# Shaping an antibody interface for ribosomal protein L30e

The target is 50S ribosomal protein L30e from Candidatus Woesearchaeota.

Target sequence: MAKKKTIPFLQELKKLLETKKLVLGSERTIKLLKKNMLKKVILTINCDLKTLARIEKYAELSKVELQKTNYTNERLGTLCKKPFSISVIGVLE

Starting antibody Fv, numbered sequentially along each chain: VH: EVQLQQSGAELVKPGASVKLSCKASGYTFTGSYIHWVKQRPGQGLEWIGLINPNNGNTYYNEKFKTRATLTVDKSSSTAYMQLSSLTSEDSAVYYCARERANGVFEYFDVWGTGTTVTVSS VL: QIVLTQSPALMAASPGEKVTITCSVSSSILQRSLHWYQQKSETSPKPWIYGTSLLASGVPIRFSGSGSGTSYSLTISSLEAEDAATYYCQQSYSYPYTFGGGTKLEIK

Structure prediction before any mutation:
């Protein structure tokens, strides 16, 4: 409440999946984050700590929004209809 | 350089109020949350609450909720804490501290210089 | 609220020794929500370790952090005189944010 507005994540994700503007996985997301090609990054609750630190660093430099979720990488993979876990999603400009 | 400069020491009587200031510099004031932390002499740290400088919204530790009031002045990049109905238990050093709003790790990356409040009869 | 219990409250060690201090948490929290601060006499606390194991800027690599669930620790691999300070753990998992009682580390 004091820190952040509540955003209905499932509704947002469903819309984003239709746009084909999603980048799946930490390696690809970080690569594009470094190139200033993303408008935000979506994070799972169980993303690796070193990956989170790298994303936080580049997002601060690029002024890119970080959206924390309460979903696990397994759950996010299922929501994106993929047979693999997804720890990080980038959203293209 | 990111800095939080706090106001000078306060000597006050029981039952009075005090208003402490915390002036931020070296970063975008509305891009971080300001927290307040109490430290009594020779004792640990106690979290008082936070304020979002962007919209003025606050969250208080229940222990302080009835006596502490957090505010900001965006034009001067300054956060304030007013503490009322002071007792000797309020004699402490008070810190303001920054948490980046767009961060994953919700820790205090910059601390203010501290303000000593002494409540004496 | 979540209680953090640090052990020991006070310790002394010689330069070159390995030092470990612990932070016990009353209920399980996320590793990304456990942090450590260093405070020297008459100064403000400084961020030291965040997210259990990540070193804050300028912190020597002889410091490390580990833990999960309810048990966390800060380790100094080879103690230096400048490491004399009080160390506090802090959780940001749930409101109110809480701190451990501190571990005062002295150099023999």
């Amino acid at each position: 409440m004091a820190k952040k507005k509540t955003i209905p994540f499932l509704q947002e994700l469903k819309k984003l999946l239709e746009t084909k503007k999603l980048v799946l996985g930490s390696e690809r997301t970080i690569k594009l984050l470094k190139k200033n090609m993303l408008k935000k990054v979506i994070l799972t609750i169980n993303c690796d700590l070193k990956t989170l630190a790298r994303i936080e660093k580049y997002a601060e430099l690029s002024k890119v929004e970080l959206q924390k979720t309460n979903y696990t990488n397994e759950r996010l993979g299922t929501l994106c209809k993929k047979p693999f876990s997804i720890s990080v999603i980038g959203v293209l400009e | 350089e990111v800095q939080l400069q706090q106001s000078g020491a306060e000597l006050v009587k029981p039952g009075a109020s005090v208003k402490l200031s915390c002036k931020a510099s070296g970063y975008t004031f509305t891009g971080s949350y300001i927290h307040w932390v109490k430290q009594r002499p020779g004792q640990g740290l106690e979290w008082i609450g936070l304020i979002n400088p962007n919209n003025g919204n606050t969250y208080y530790n229940e222990k302080f909720k009835t006596r502490a009031t957090l505010t900001v002045d965006k034009s001067s990049s300054t956060a304030y804490m007013q503490l009322s109905s002071l007792t000797s238990e309020d004699s402490a050093v008070y810190y303001c501290a920054r948490e980046r709003a767009n961060g994953v790790f919700e820790y205090f990356d910059v601390w203010g210089t501290g303000t000593t409040v002494t409540v004496s009869s | 609220q979540i209680v953090l219990t640090q052990s020991p409250a006070l310790m002394a060690a010689s330069p070159g020794e390995k030092v470990t201090i612990t932070c016990s948490v009353s209920s399980s929290i996320l590793q990304r929500s456990l942090h450590w601060y260093q405070q020297k006499s008459e100064t403000s606390p400084k961020p030291w370790i965040y997210g259990t194991s990540l070193l804050a800027s300028g912190v020597p690599i002889r410091f490390s952090g580990s833990g999960s669930g309810t048990s966390y620790s800060l380790t100094i691999s080879s103690l230096e005189a400048e490491d004399a300070a009080t160390y506090y753990c802090q959780q940001s998992y749930s409101y109110p944010y809480t701190f451990g009682g501190g571990t005062k580390l002295e150099i023999k």

All structures and binding outcomes here are computed predictions, with no experiments behind them.

## The heavy-chain CDR3 and its neighbours

Problem: Heavy-chain Phe105 rests against target Leu52, Ala53 and Glu56. Would Phe105Ala be a gain or a loss for binding?

Solution: A large predicted loss. The variant has no reliable placement on the target, probably because a methyl group cannot cover the helix surface that the ring did. The starting design remains the parent sequence, the best so far and the base for the next trial.

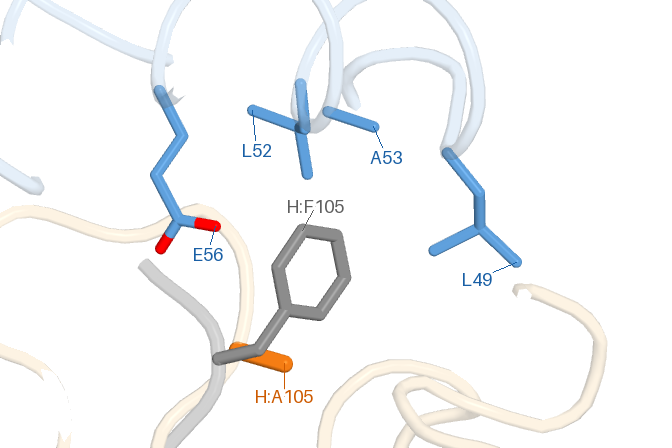
Heavy-chain Phe105Ala overlaid on the parent pose near target Leu49, Leu52, Ala53 and Glu56, with the old side chain gray, the new one orange and the target blue. The close-ups each come from a single predicted structure, whose polar contacts are dashed; a bond that most other predictions lack is treated as absent in the text.

Problem: Does heavy-chain Phe105Val, at the same contact with target Leu52, Ala53 and Glu56, weaken or strengthen the association?

Solution: It sharply weakens the modelled association, and the pose is again uncertain. Valine is hydrophobic but short, which suggests that this position also needs reach or a flat face.

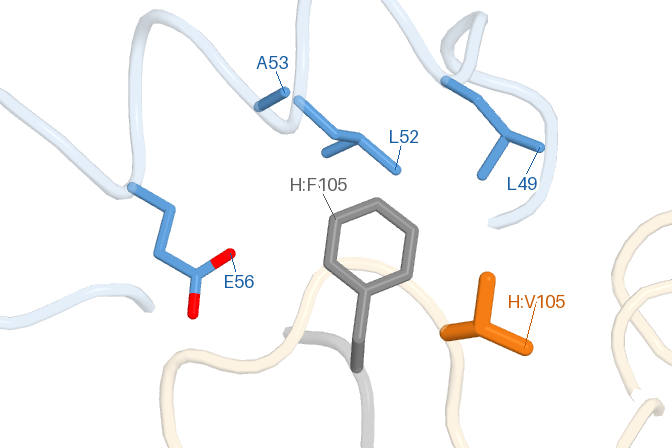
Heavy-chain Phe105Val beside target Leu49, Leu52, Ala53 and Glu56.

Problem: Heavy-chain Tyr33 lies against target Lys3, light-chain Tyr95 grazes that lysine, and light-chain Leu30 meets target Ile45. Does heavy-chain Tyr33Phe with light-chain Leu30Val/Tyr95His gain or lose affinity?

Solution: It loses much of its predicted affinity. No dependable complex emerges, and the effects of the three mutations cannot be separated.

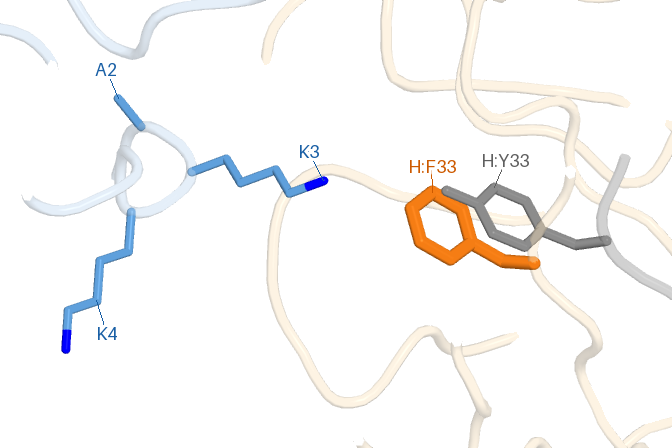
Heavy-chain Tyr33Phe beside target Ala2, Lys3 and Lys4.

Problem: Heavy-chain Arg100 forms salt bridges with target Glu56 and Glu60. Would Arg100Phe be a gain or a loss?

Solution: A large computed loss, leaving the binding geometry unresolved. The two glutamates sit about one helical turn apart and form an acidic patch. A neutral ring cannot pair with them, which likely explains the cost.

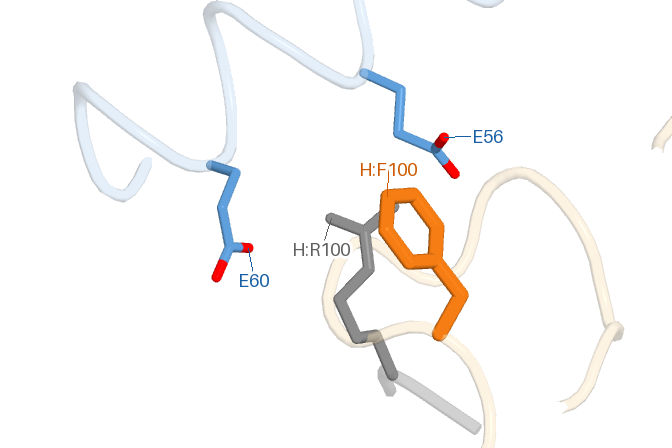
Heavy-chain Arg100Phe overlaid on the parent pose near target Glu56 and Glu60.

Problem: Heavy-chain Asp109, at the base of CDR3, makes no consistent target contact. Does Asp109Gln weaken or strengthen the association?

Solution: It strengthens the predicted association and joins the parent sequence. Gln109 also stays off the target, but heavy-chain Glu106 gains a salt bridge to target Lys3. Removing a negative charge may alter the loop's shape or electrostatics, so any benefit appears indirect.

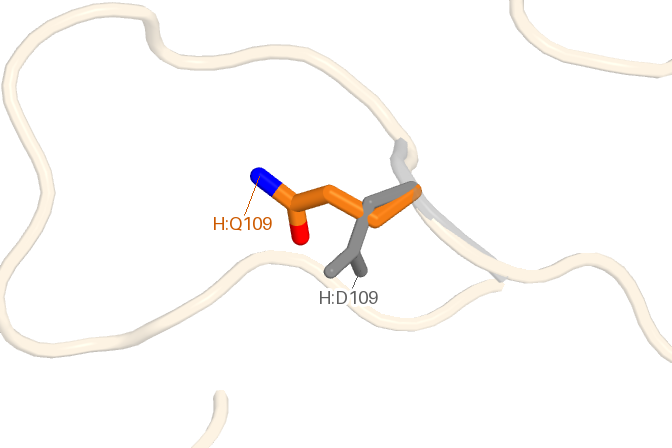
Heavy-chain Asp109Gln, with no target residue close enough to draw.

Problem: Heavy-chain Asn102 hydrogen-bonds to the backbone of target Val64 and Leu66 and sits against Glu65 and Leu66. Does Asn102Gly gain or lose affinity compared with the parent sequence?

Solution: It loses affinity in the prediction. Gly102 only brushes target Leu66. An asparagine amide can both donate and accept hydrogen bonds, which suits an exposed strand edge, and losing those bonds is the probable cause.

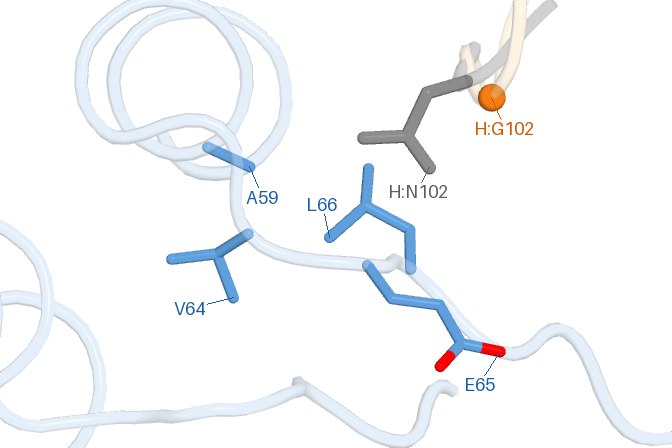
Heavy-chain Asn102Gly beside target Ala59, Val64, Glu65 and Leu66.

## Both chains around the target helix

Problem: Light-chain framework Tyr50 skims target Ala53, light-chain Leu54 lightly touches target Leu49, Lys50 and Ala53, and light-chain Tyr97 hydrogen-bonds to target Lys3. Would Tyr50Gln/Leu54Thr/Tyr97His be a gain or a loss?

Solution: A large predicted loss, with no trustworthy pose. Smaller, more polar side chains may cover the helix poorly or give the neighbouring loops less support, but no single mutation can be blamed.

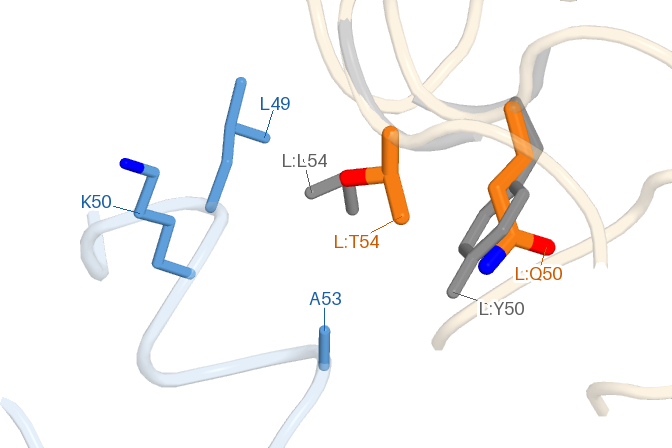
Light-chain Tyr50Gln/Leu54Thr overlaid on the parent pose near target Leu49, Lys50 and Ala53.

Problem: Heavy-chain Arg100 pairs with target Glu56 and Glu60, while heavy-chain Val104 contacts target Leu52 and bonds to Glu56 through its backbone. Light-chain Tyr95 leans on target Met1. Does heavy-chain Arg100Thr/Val104Pro with light-chain Tyr95Ala weaken or strengthen the association?

Solution: It greatly weakens the computed association, and the antibody finds no convincing position. Threonine lacks the charge, proline the backbone NH and alanine the ring, so any of them could contribute.

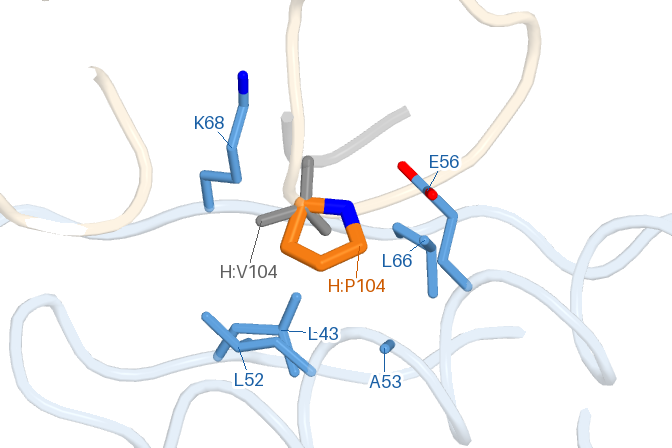
Heavy-chain Val104Pro overlaid on the parent pose near target Leu43, Leu52, Glu56 and Leu66.

Problem: Heavy-chain Asn102 holds the target strand from Val64 to Leu66, whereas heavy-chain Phe108 and light-chain Ser94 have no lasting target contacts. Does heavy-chain Asn102Gly/Phe108Met with light-chain Ser94Asp gain or lose affinity?

Solution: It loses predicted affinity. Heavy-chain Phe105 gains a contact with target Leu49, but Gly102 gives up the strand hydrogen bonds and the other two new residues stay off the target. Asn102Gly was unfavorable alone and could account for this result, leaving its companions' effects unknown.

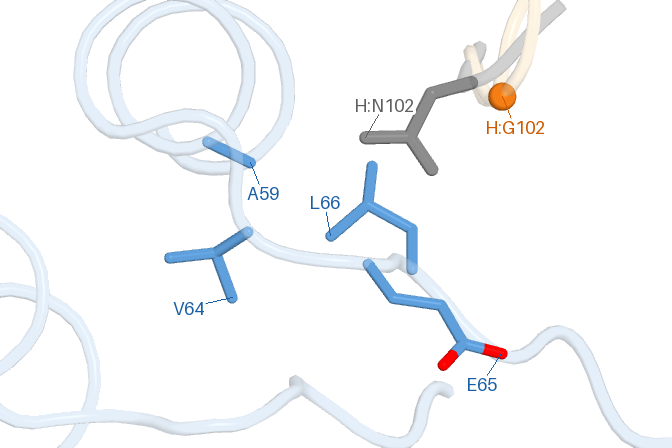
Heavy-chain Asn102Gly near target Ala59, Val64, Glu65 and Leu66.

## The rim and the supporting residues

Problem: Light-chain Ser53, in CDR2, just reaches target Leu49. Would Ser53Leu be a gain or a loss?

Solution: Neither one. Predicted binding is about the same, and the parent sequence keeps serine. Leucine settles against target Leu49 and Lys50, but this extra contact may be too peripheral to matter much.

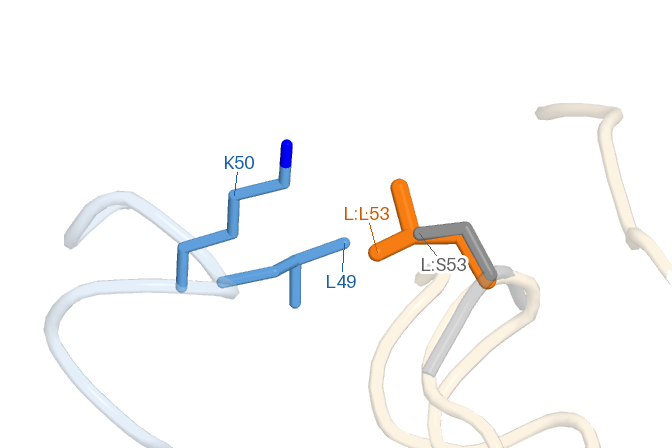
Light-chain Ser53Leu beside target Leu49 and Lys50.

Problem: Light-chain Leu30, in CDR1, sits against target Ile45. Does Leu30Phe weaken or strengthen the association?

Solution: It weakens the modelled association. The ring reaches target Ile45 and Asn46, and heavy-chain Gly103 and Val104 gain contacts. However, heavy-chain Asn52 and Asn57 let go of target Ala2, and heavy-chain Phe105 loses its backbone hydrogen bond to target Glu56. The added bulk may shift the whole antibody into a poorer fit.

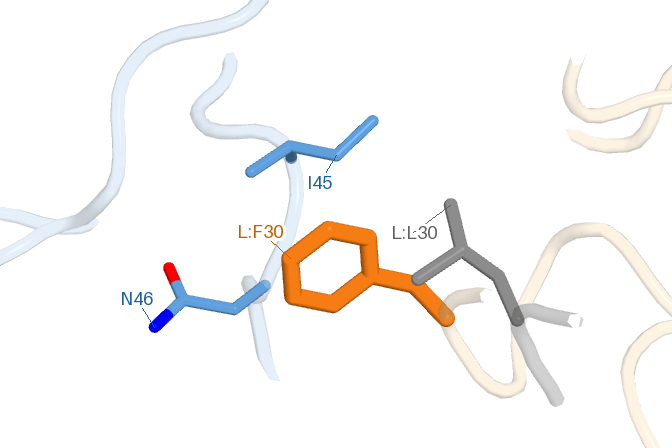
Light-chain Leu30Phe beside target Ile45 and Asn46.

Problem: Heavy-chain Tyr33, in CDR1, lies against target Lys3. Does Tyr33Asp gain or lose affinity?

Solution: It loses computed affinity, even though aspartate forms a salt bridge with that lysine. Heavy-chain Gly103 and Val104 again add contacts, while heavy-chain Asn52 and Asn57 release target Ala2 and heavy-chain Asn102 loses its packing against target Glu65. A charge pair near the target's terminus may be too exposed to repay the lost ring and these rearrangements.

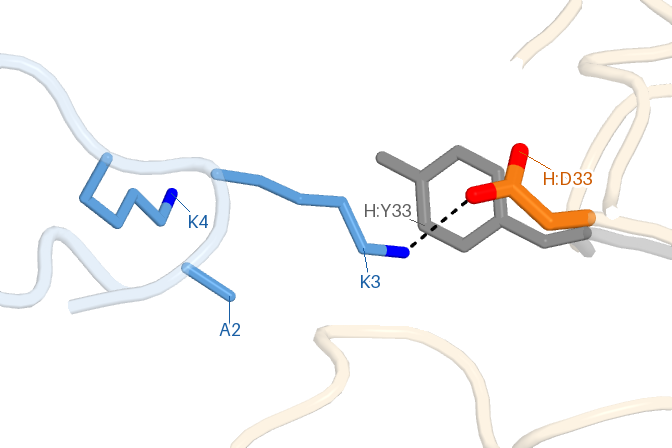
Heavy-chain Tyr33Asp beside target Ala2, Lys3 and Lys4.

Problem: Heavy-chain Phe108, near the base of CDR3, has no persistent target contact. Would Phe108Met alone be a gain or a loss?

Solution: A predicted gain, and it enters the parent sequence. The contacts do not explain why: Met108 stays off the target, and heavy-chain Asn52 loses its hydrogen bond to target Ala2. A flexible side chain might seat the loop better, a benefit apparently masked in the earlier triple mutant.

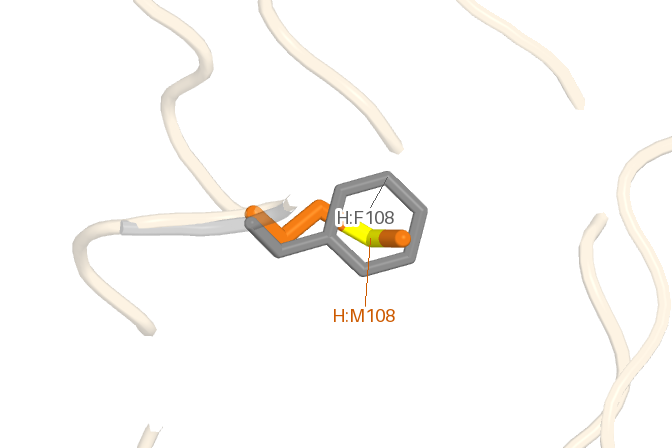
Heavy-chain Phe108Met, with no target residue close enough to draw.

Problem: Heavy-chain Tyr59 in CDR2 and Ala101 in CDR3 make no regular target contacts, and light-chain Ser53 grazes target Leu49. Does heavy-chain Tyr59Gln/Ala101Ile with light-chain Ser53Leu weaken or strengthen the association?

Solution: It strengthens the predicted association, and all three mutations pass into the parent sequence. Light-chain Leu53 covers target Leu49 and Lys50, light-chain Leu54 closes onto target Ala53, and neither new heavy-chain residue engages the target. Ser53Leu alone was neutral in an earlier parent sequence, so the gain may depend on the other mutations or on the combination.

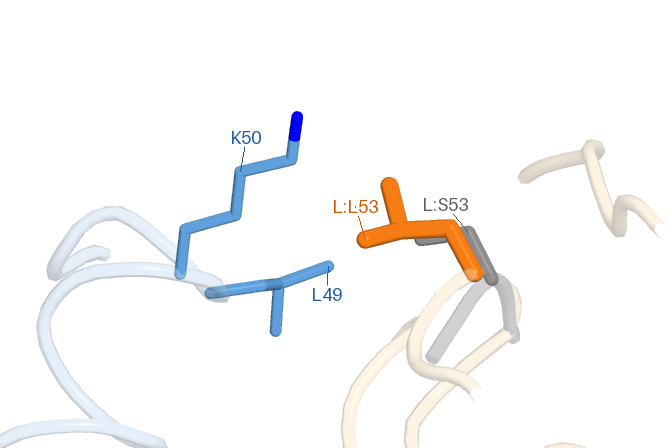
Light-chain Ser53Leu near target Leu49 and Lys50.

## The tip of the heavy-chain CDR3

Problem: Heavy-chain Val104 contacts target Leu52, and its backbone bonds to target Glu56. Does Val104Ile gain or lose affinity?

Solution: Neither; predicted affinity is conserved, and valine stays. Isoleucine keeps those contacts, adds packing against target Leu43, Glu56 and Leu66, and makes a backbone hydrogen bond to target Lys68. Meanwhile, heavy-chain Arg100 loses its salt bridge to target Glu60, which may cancel the benefit.

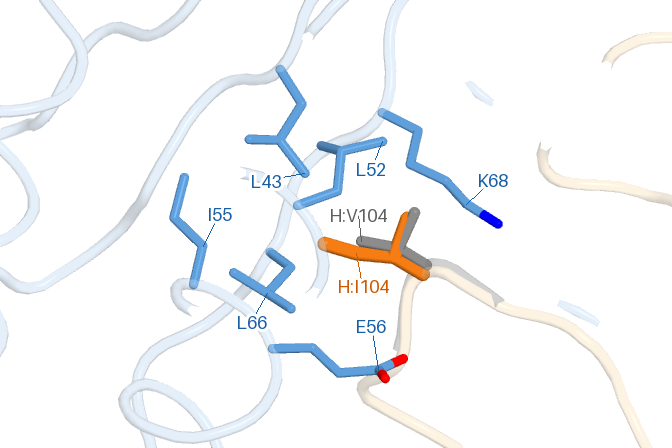
Heavy-chain Val104Ile among target Leu43, Leu52, Glu56, Leu66 and Lys68.

Problem: Heavy-chain Asn102 bonds to the target strand, heavy-chain Val104 meets target Leu52 and Glu56, and light-chain Gln31 rests on target Leu49. Would heavy-chain Asn102Trp/Val104Lys with light-chain Gln31Phe be a gain or a loss?

Solution: A large computed loss, with no well-defined complex. Replacing the strand-binding amide with a bulky ring and putting a charge beside a leucine are both plausible causes, although this trial isolates none of the mutations.

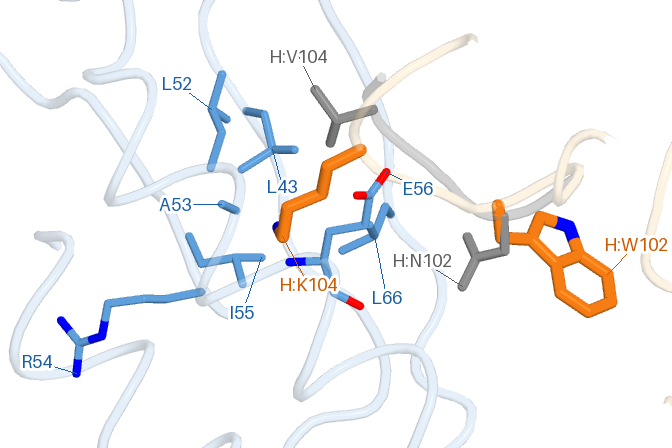
Heavy-chain Asn102Trp/Val104Lys overlaid on the parent pose near target Leu43, Leu52, Glu56 and Leu66.

Problem: Heavy-chain Phe105 now covers target Leu49, Leu52 and Ala53, with a backbone hydrogen bond to Glu56. Does Phe105Leu weaken or strengthen the association?

Solution: It severely weakens the predicted association, and the pose becomes unreliable. With alanine, valine and leucine all faring badly, hydrophobicity alone seems insufficient. The size and flat shape of the ring probably matter.

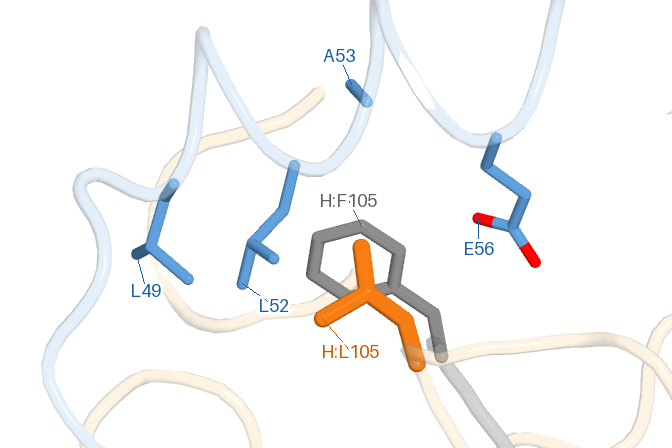
Heavy-chain Phe105Leu beside target Leu49, Leu52, Ala53 and Glu56.

Problem: Heavy-chain Gly103 makes light contact with target Glu56, Leu66 and Lys68. Does Gly103Pro gain or lose affinity?

Solution: It loses a great deal of modelled affinity. Proline only skims target Lys68, and neighbouring heavy-chain Asn102 loses its hydrogen bonds to target Val64 and Leu66 along with its Glu65 contact. Glycine likely permits a backbone turn that aims Asn102 at the strand, a shape that rigid proline cannot adopt.

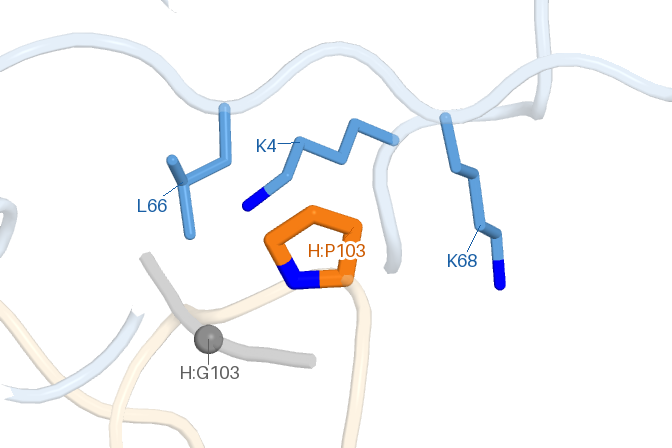
Heavy-chain Gly103Pro, with the parent antibody overlaid on the variant's pose, near target Lys4, Leu66 and Lys68.

## The whole interface

The best design carries heavy-chain Tyr59Gln/Ala101Ile/Phe108Met/Asp109Gln and light-chain Ser53Leu. Its predicted binding is far better than that of the starting antibody, and its interface is modelled with confidence.

Final sequence: VH: EVQLQQSGAELVKPGASVKLSCKASGYTFTGSYIHWVKQRPGQGLEWIGLINPNNGNTQYNEKFKTRATLTVDKSSSTAYMQLSSLTSEDSAVYYCARERINGVFEYMQVWGTGTTVTVSS VL: QIVLTQSPALMAASPGEKVTITCSVSSSILQRSLHWYQQKSETSPKPWIYGTLLLASGVPIRFSGSGSGTSYSLTISSLEAEDAATYYCQQSYSYPYTFGGGTKLEIK

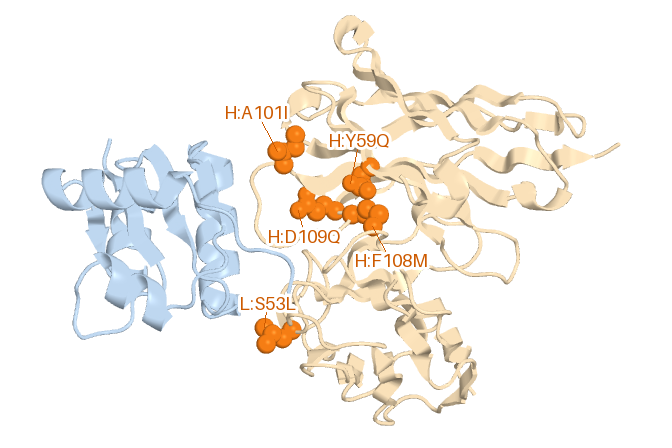
The final complex, with the target pale blue, the antibody pale orange and the side chains that differ from the start as orange spheres.

The predictions favor an interface built around the heavy-chain CDR3. In that loop, positively charged Arg100 pairs with target Glu56 and Glu60, the Asn102 amide bonds to the target backbone at Val64 and Leu66, and flexible Gly103 appears to position it. Valine or isoleucine at 104 fits against target Leu52, while aromatic Phe105 covers target Leu49, Leu52 and Ala53. Heavy-chain Glu106 pairs with target Lys68, though no trial varies it.

The light chain supplies the rim. Its Leu30 and Arg32 meet target Ile45, with leucine preferred to phenylalanine at 30, and its Gln31, Leu53 and Leu54 line the target helix at Leu49, Lys50 and Ala53. Contacts with target Ala2 and Lys3 are not among the final design's main interactions.

The predictions argue against shrinking heavy-chain Phe105, removing the charge of Arg100 or the amide of Asn102, and putting proline at the loop's tip. Extra contacts alone do not guarantee better computed binding, since they can displace others. The single mutations that help, heavy-chain Phe108Met and Asp109Gln, make no stable target contact, so the favored approach is to preserve the loop's binding residues and adjust those that support them.